The starting design was an antibody Fv, modelled against a KTSC domain-containing protein from Chitinophaga.

Target sequence: MPSSVIRTYHYDALHAVLRIVFVSGAVYDYEAVPESLYEEMKKTKSKGIFFNQYIKDRFKFSRRHDPHDHA

Starting design: VH: EVQLQQSGAELARPGASVKLSCKASGYTFTSYVMQWVKQRPGQGLEWIGAINPGTGKTRYIQNFKGKATLTADKSSSTAYMQLSSLASEDSAVYYCARFDTSPDLYGMDYWGQGTSVTVSS VL: DIVMTQSPASLSMAIGEKVTIRCITSTDIYQFINWYQQKPGEPPKLLISEEGTRAPGVPSRFSSSGYGTDFVFTIENMLSEDVADYYCLQTFPYPLTFGGGTKLEIK

Co-folded model of the target and the binder:
């Protein structure tokens, strides 16, 4: 898992995918995330703390292809 | 083999409605969101909306709210788009497409052959 | 809604030349862009998925680069079979939006 420093996040309500863009540039897609949980994340002041408490290690995830994997 | 078979060409009068179909085969229908795309003759692609066949949830671009209605029938693995209050600007080819969310993709990987709709007075 | 401004609208290139097509986005879309090819009478075909990843079976002469709001699609060494219309698409979030398209022809 990358650093908990979140640059931004997006939610695909049709696929129930929460996409996290970390400051490192890593992008992770969290699967089967309820829309209600995304709505709670939007309200919190600390996105990183929320992510660590309620998202990280709670949902299956995929890492998007990282163009820097071969550096 | 993934296939999306769309219904045949439609000829309609202004003010009528048509219902287009997109029958999926070769994959689990409820596991992929179905997209709908419009293309007027000699013009570009325009996203209409999408439906999750498993949940029935939909999204539309603003221009098509009230114009297009997306539904899905799980038992026949068929997605539908109804176009209402047809006008000349609705004359186009309409595509359905499957959206794949795998880590090395996230895009429309399989498309139907398209359905032509012609609205004439 | 995210506006995708694609240029040029049309382009004539000789065989073997480098083709460059650009998409400018109205907001930061990071790397969440696809590129599609459409030949006459056919549905669109996915060429390049997010982060510049080529779809299976797509030749390496096709590539894409960019981050944020400025994206470039490139064909190295144009071939006659590359005559088609090309579209960018932003893939996150809804609604999905296409660029206006580029018609590519042989000079």
């Amino acid at each position: 898992m990358p650093s908990s420093v979140i640059r931004t996040y997006h939610y695909d309500a049709l696929h129930a995918v929460l996409r996290i863009v970390f400051v490192s540039g890593a992008v992770y897609d969290y699967e089967a995330v309820p829309e209600s949980l995304y709505e709670e994340m939007k309200k919190t002041k600390s996105k990183g703390i929320f992510f660590n408490q309620y998202i990280k290690d709670r949902f299956k995830f995929s890492r998007r292809h990282d163009p820097h994997d071969h550096a | 083999e993934v296939q999306l078979q769309q219904s045949g060409a439609e000829l309609a009068r202004p003010g009528a409605s048509v219902k287009l179909s997109c029958k999926a085969s070769g994959y689990t229908f409820t596991s992929y969101v179905m997209q709908w795309v419009k293309q007027r003759p000699g013009q570009g692609l325009e996203w209409i909306g999408a439906i999750n066949p498993g949940t029935g949830k939909t999204r539309y671009i603003q221009n098509f709210k009230g114009k297009a209605t997306l539904t899905a029938d799980k038992s026949s693995s068929t997605a539908y788009m109804q176009l209402s209050s047809l006008a000349s600007e609705d004359s186009a080819v309409y595509y359905c497409a499957r959206f794949d969310t795998s880590p090395d993709l996230y895009g429309m990987d399989y498309w139907g052959q398209g359905t032509s709709v012609t609205v004439s007075s | 809604d995210i506006v995708m401004t694609q240029s040029p609208a049309s382009l004539s290139m000789a065989i073997g030349e480098k083709v460059t097509i650009r998409c400018i986005t109205s907001t930061d879309i990071y790397q969440f862009i696809n590129w599609y090819q459409q030949k006459p009478g056919e549905p669109p075909k996915l060429l390049i998925s997010e982060e510049g990843t080529r779809a299976p079976g797509v030749p390496s002469r096709f590539s894409s680069s960019g981050y944020g709001t400025d994206f470039v699609f490139t064909i190295e060494n144009m071939l006659s079979e590359d005559v088609a219309d090309y579209y960018c698409l932003q893939t996150f979030p809804y609604p999905l939006t296409f660029g206006g398209g580029t018609k590519l022809e042989i000079k």

All structures and effects on binding described here were computed, and none was measured at the bench. Numbering is sequential along each chain. Binder residues carry HC or LC, for heavy or light chain, and unprefixed residues belong to the target.

The heavy chain gathered around the target loop bearing L14 and H15. The light chain lay across the target's strands, with aromatic rings against V21 and V27 and acidic side chains paired with R7, R19 and R64.

The first step, HC P103->T with LC Y30->R, was predicted to be strongly deleterious. The proline had rested on S62, with a backbone hydrogen bond to R64, and the tyrosine had covered R7, T8 and V21. The variant could not be placed reliably. An arginine beside R7 may have been repelled, but losing proline's rigidity could also have mattered.

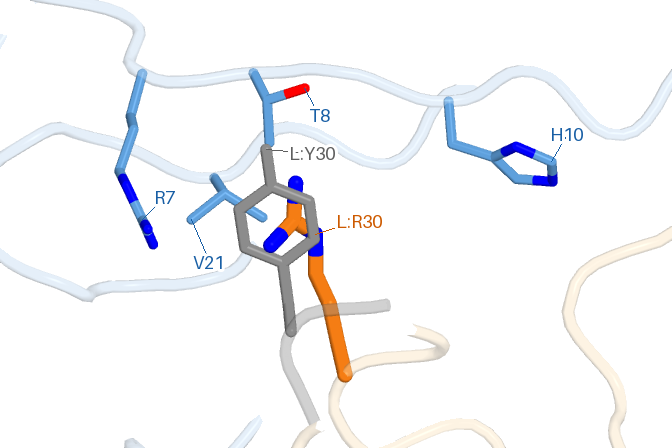
LC Y30->R is shown with the old side chain gray, the new one orange, and target R7, T8, H10 and V21 blue. Each close-up shows one of several predicted models, with close polar atoms joined by dashes; some don't hold up in repeat predictions, and the text doesn't count them.

LC F32->I with LC P93->D, also made on the starting design, was predicted to be beneficial. The phenylalanine had touched R19, V21 and V27, whereas the isoleucine held steadily only to V27. Where the proline had made no lasting contact, the aspartate lay against H10 and hydrogen-bonded to it, a natural pairing of carboxylate and imidazole. LC Y30 also gained a hydrogen bond to R7 and reached V27 and H65. These gains plausibly outweighed the contacts lost at HC F99 and HC P103, and both substitutions were kept.

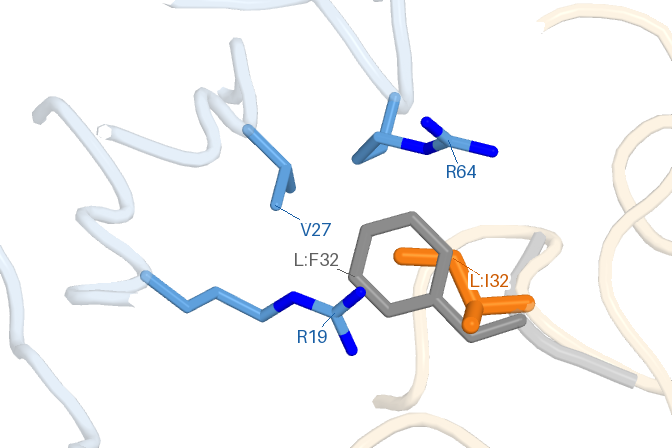
LC F32->I appears near R19, V27 and R64, with the old binder laid onto the new pose.

Next came HC T58->I with LC F92->S, predicted to be far more of a liability than an asset: the pair was strongly deleterious. Either heavy-chain side chain only grazed L14. LC F92, however, had nestled against H10, R19 and V21 and bonded to R19 through the backbone, and serine retained none of this. Removing that ring seemed the likelier cause, and the pair was dropped.

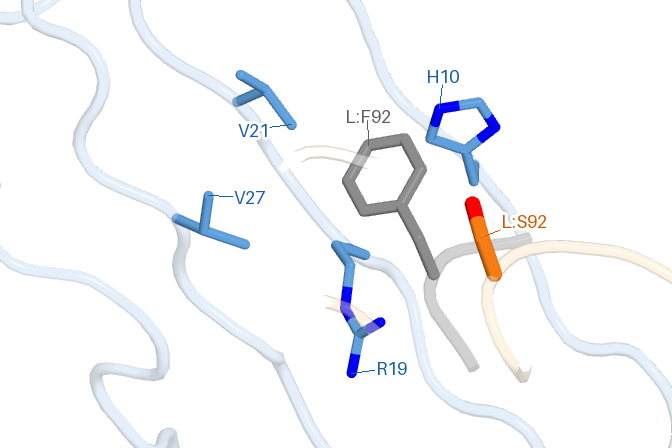
LC F92->S is drawn with H10, R19, V21 and V27.

Combining HC R59->M with LC F92->H was predicted to be highly deleterious, and left no trustworthy pose. The arginine had leaned on L14. Histidine preserved a ring in the light chain, but a smaller and more polar one, perhaps ill suited to lying between V21 and the positively charged R19. The two effects could not be separated.

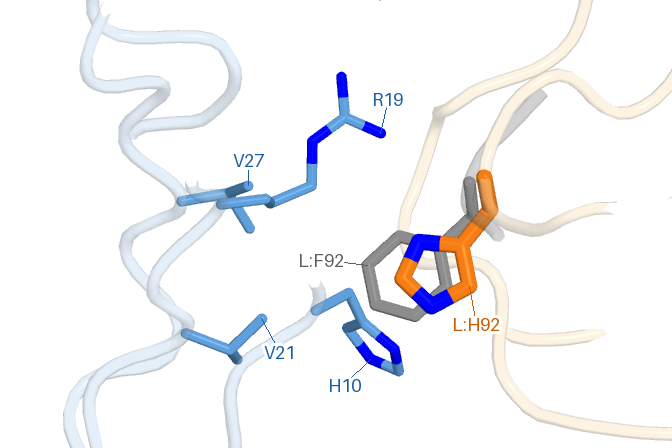
LC F92->H is seen beside H10, R19, V21 and V27.

For HC V33->F with HC K57->L, the predicted effect was severely deleterious. The valine had fitted against L14 and H15, while the lysine had touched A13 and formed a salt bridge with E35. The variant's placement was uncertain, but leucine could not supply that charge, and phenylalanine may have crowded the target loop.

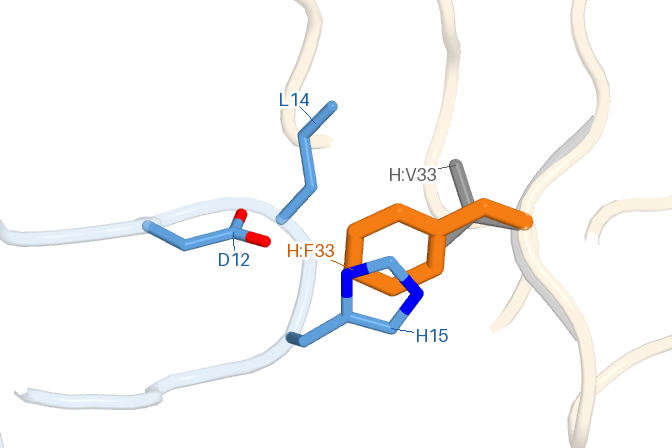
HC V33->F is shown by D12, L14 and H15, with the variant laid onto the earlier pose.

HC N52->Y and HC P103->Q together were predicted to be strongly deleterious. The asparagine had hydrogen-bonded to the backbone of L14, whereas the proline by now only brushed R64. No dependable pose emerged. A bond to backbone demands the right reach, which tyrosine may have overshot, although glutamine could also have loosened CDR-H3.

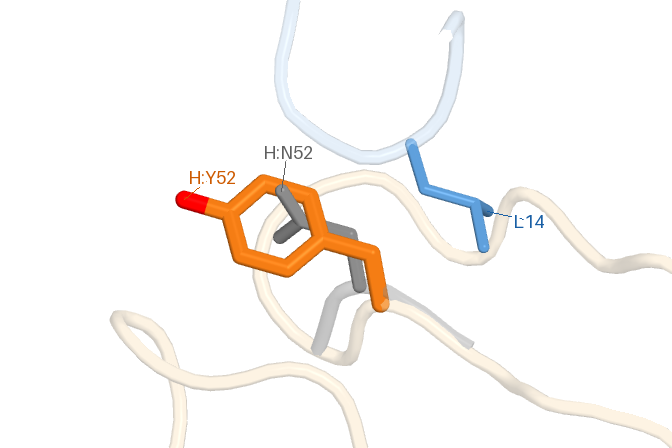
HC N52->Y is drawn next to L14.

The step joining LC T91->Q and LC Y94->T was predicted to be deleterious. Glutamine preserved the backbone hydrogen bond to R19. The tyrosine had lain over D12 and L14 and hydrogen-bonded to D12, and its replacement made no stable contact. Threonine also has a hydroxyl, but was probably too short to deliver it there.

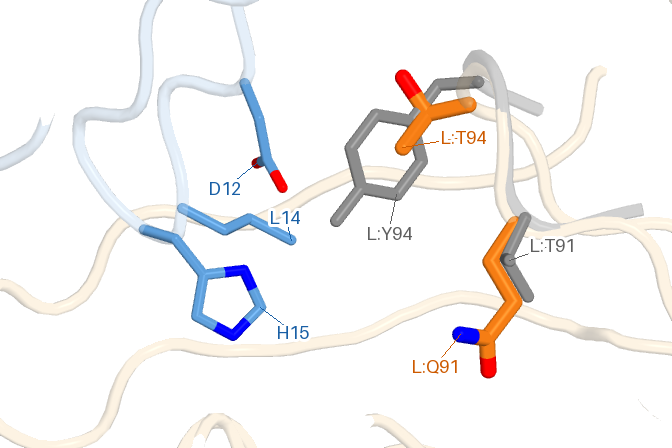
LC Y94->T and LC T91->Q appear with D12, L14 and H15.

LC I32->Y with LC D93->H was predicted to be highly deleterious relative to the best design so far. The tyrosine reached beyond V27 to R19 and R64, hydrogen-bonding to R19 and D29. Yet the histidine scarcely met H10, losing the aspartate's bond, and LC Y30 lost its bond to R7. The added contacts apparently did not compensate for those given up.

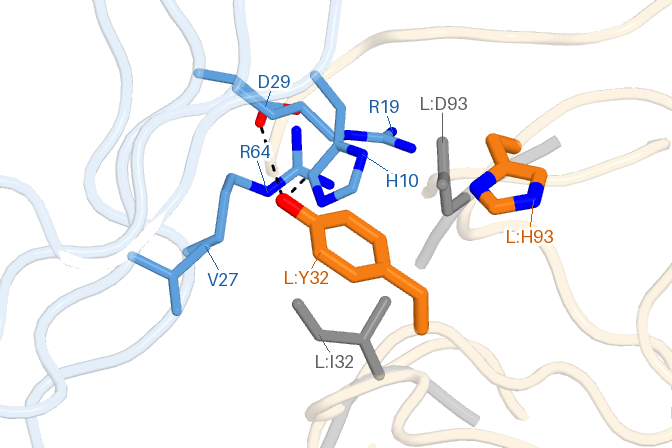
LC I32->Y and LC D93->H are shown among H10, R19, V27, D29 and R64.

Pairing LC Y30->W with LC F92->L was predicted to be severely deleterious, with no convincing placement on the target. The original rings had both contacted V21, and the tyrosine had bonded to R7. Tryptophan was bulkier and lacked the hydroxyl, while leucine lacked a flat face for H10 and R19, so hydrophobicity alone may not have sufficed.

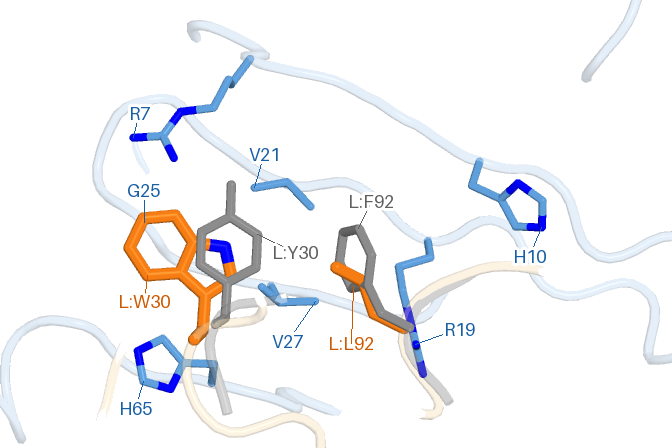
LC Y30->W and LC F92->L are drawn near R7, H10, R19, V21, V27 and H65.

Then HC D100->N with LC Q31->E was predicted to be beneficial. Direct contacts did not explain this: the heavy-chain position had no steady partner before or after, and the light-chain one still only skimmed H65 and H70. Their neighbours did gain backbone hydrogen bonds, HC T101 to R64 and LC Y30 to H65, suggesting that the loops had settled differently. Both substitutions were carried forward.

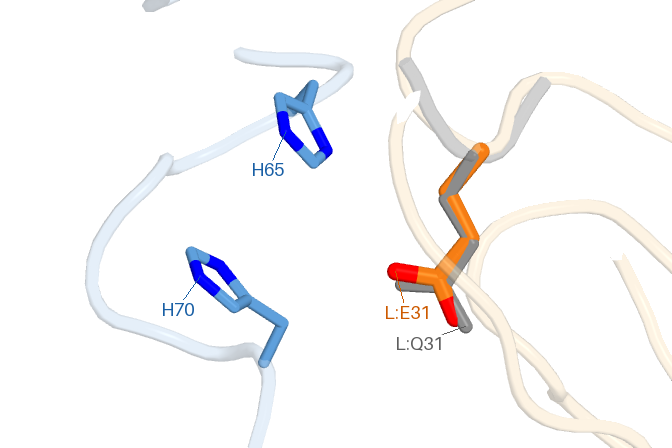
LC Q31->E is seen with H65 and H70.

On that background, LC Y30->H with LC Y94->F was predicted to be strongly deleterious. Histidine stayed against V27 and H65, but lost V21 and the hydrogen bonds to R7 and H65. Phenylalanine still covered D12 and L14 but could not bond to D12. With much of the packing preserved, the result pointed to the polar contacts of one or both tyrosines.

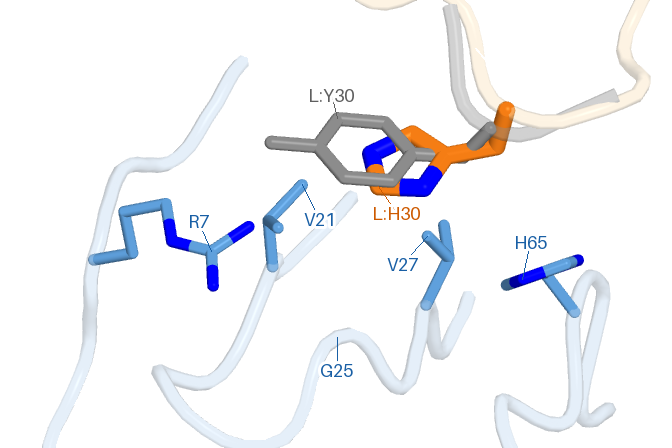
LC Y30->H appears alongside R7, V21, V27 and H65.

HC T58->V with LC E51->Y was predicted to have a large deleterious effect. The heavy-chain position remained at the fringe of L14. The glutamate had touched and hydrogen-bonded to H65, and the tyrosine engaged D69 instead. Bonds from HC T101 to R64, HC Y106 to R19 and LC Y30 to H65 also disappeared, perhaps because the larger ring shifted the fit.

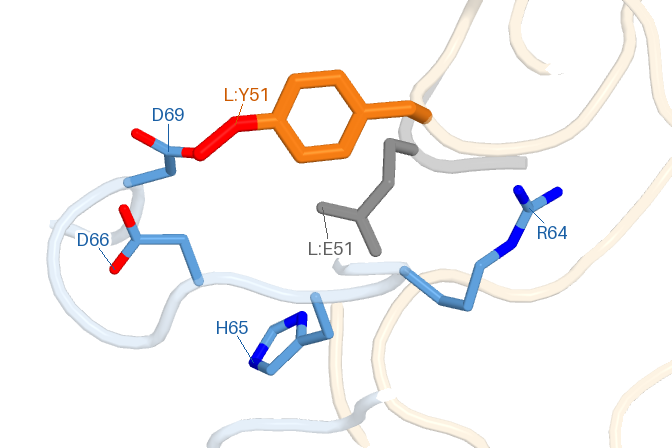
LC E51->Y is shown near R64, H65, D66 and D69.

HC T101->N with HC Y106->P was predicted to be beneficial. Asparagine stayed against H15 but lost the backbone bond to R64. The tyrosine had bonded to R19 and rested on R64, whereas proline merely grazed R64. HC F99 regained H15 and HC P103 regained S62, while LC I32 left R19 and V27. These exchanges gave no clear explanation, though proline may have steadied a useful loop shape. The pair joined the best design so far.

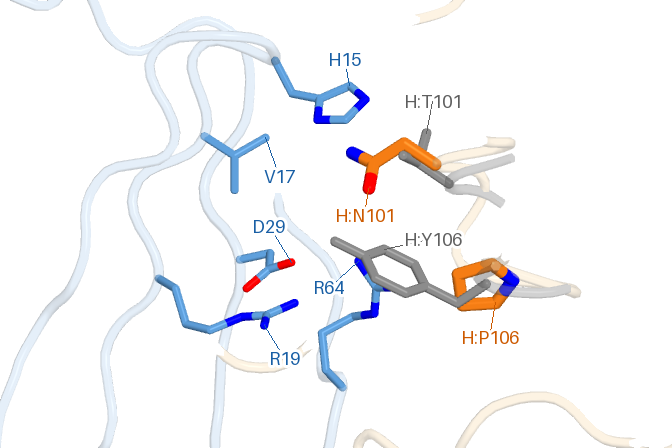
HC T101->N and HC Y106->P are drawn with H15, V17, R19, D29 and R64.

With HC V33->Y and LC D93->Y, the prediction was severely deleterious, and the binder's position became uncertain. Large rings had replaced both the compact valine against L14 and H15 and the aspartate bonded to H10. Either site might have been too tight for tyrosine.

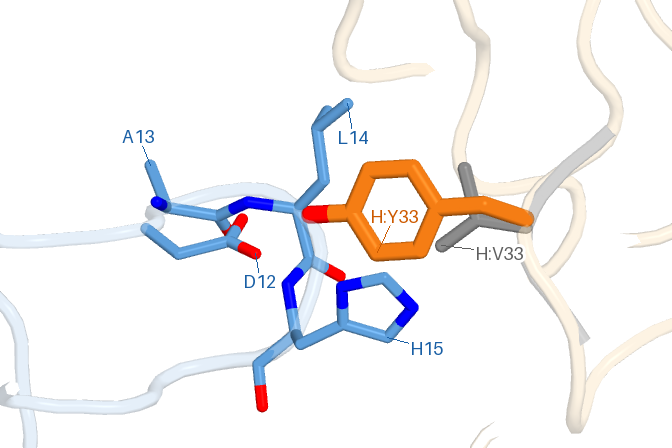
HC V33->Y appears by D12, A13, L14 and H15, with the variant laid onto the earlier pose.

HC T58->L with LC E31->W was predicted to be highly deleterious. Leucine, like threonine, hardly reached L14. Tryptophan turned a marginal position into a broad contact with V27, R64, H65, D66 and P67. However, LC Y30 lost its hold on H65, and LC T91 its backbone bond to R19, so the ring may have gained its place at their expense.

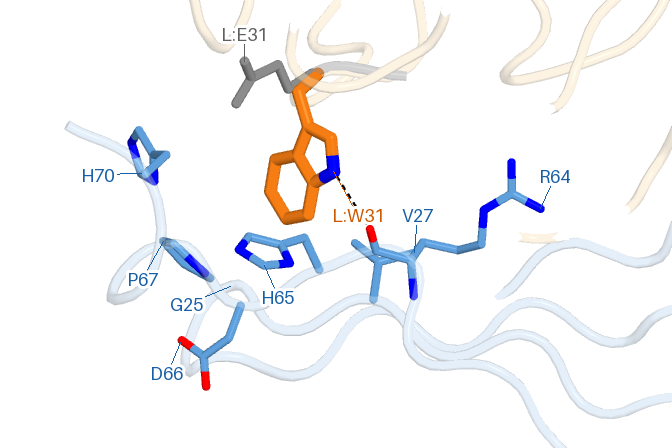
LC E31->W is seen among V27, R64, H65, D66 and P67.

The best design overall carried HC D100->N, HC T101->N, HC Y106->P, LC Q31->E, LC F32->I and LC P93->D. Together they were predicted to be strongly beneficial relative to the start, and the interface was modelled with confidence.

Final design: VH: EVQLQQSGAELARPGASVKLSCKASGYTFTSYVMQWVKQRPGQGLEWIGAINPGTGKTRYIQNFKGKATLTADKSSSTAYMQLSSLASEDSAVYYCARFNNSPDLPGMDYWGQGTSVTVSS VL: DIVMTQSPASLSMAIGEKVTIRCITSTDIYEIINWYQQKPGEPPKLLISEEGTRAPGVPSRFSSSGYGTDFVFTIENMLSEDVADYYCLQTFDYPLTFGGGTKLEIK

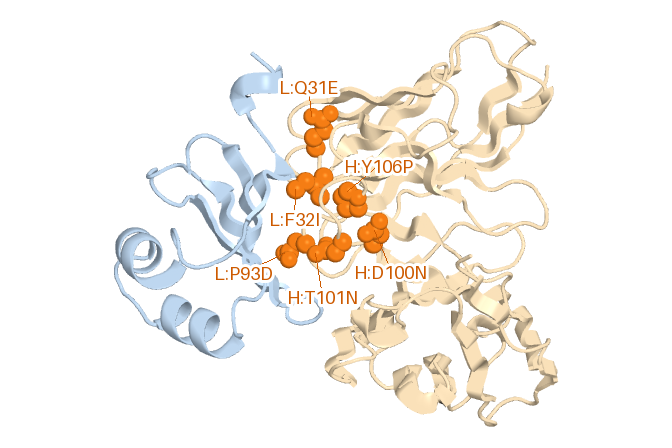
The final complex is shown with the target pale blue, the binder pale orange and the substituted side chains as orange spheres.

Because substitutions came in pairs, the preferences of single positions remained inferences. Across the target's strands, the predictions favored aromatic rings with well-placed polar groups: LC Y30 bonding to R7 over V21 and V27, LC F92 against H10, R19 and V21, and LC Y94 bonding to D12. Acidic side chains complemented them, with LC D93 at H10, LC E50 at R64 and LC E51 at H65. Around L14 and H15, the favored design kept the compact HC V33 and the short, polar HC N52, with the positive HC K57 facing E35.

Parts of CDR-H3 tolerated change, although both steps that replaced HC P103 fared poorly. Above all, the predictions favored leaving those light-chain rings and their hydroxyls intact, and avoiding large aromatics at HC positions 33 and 52 and LC positions 31, 51 and 93, even where they offered new contacts.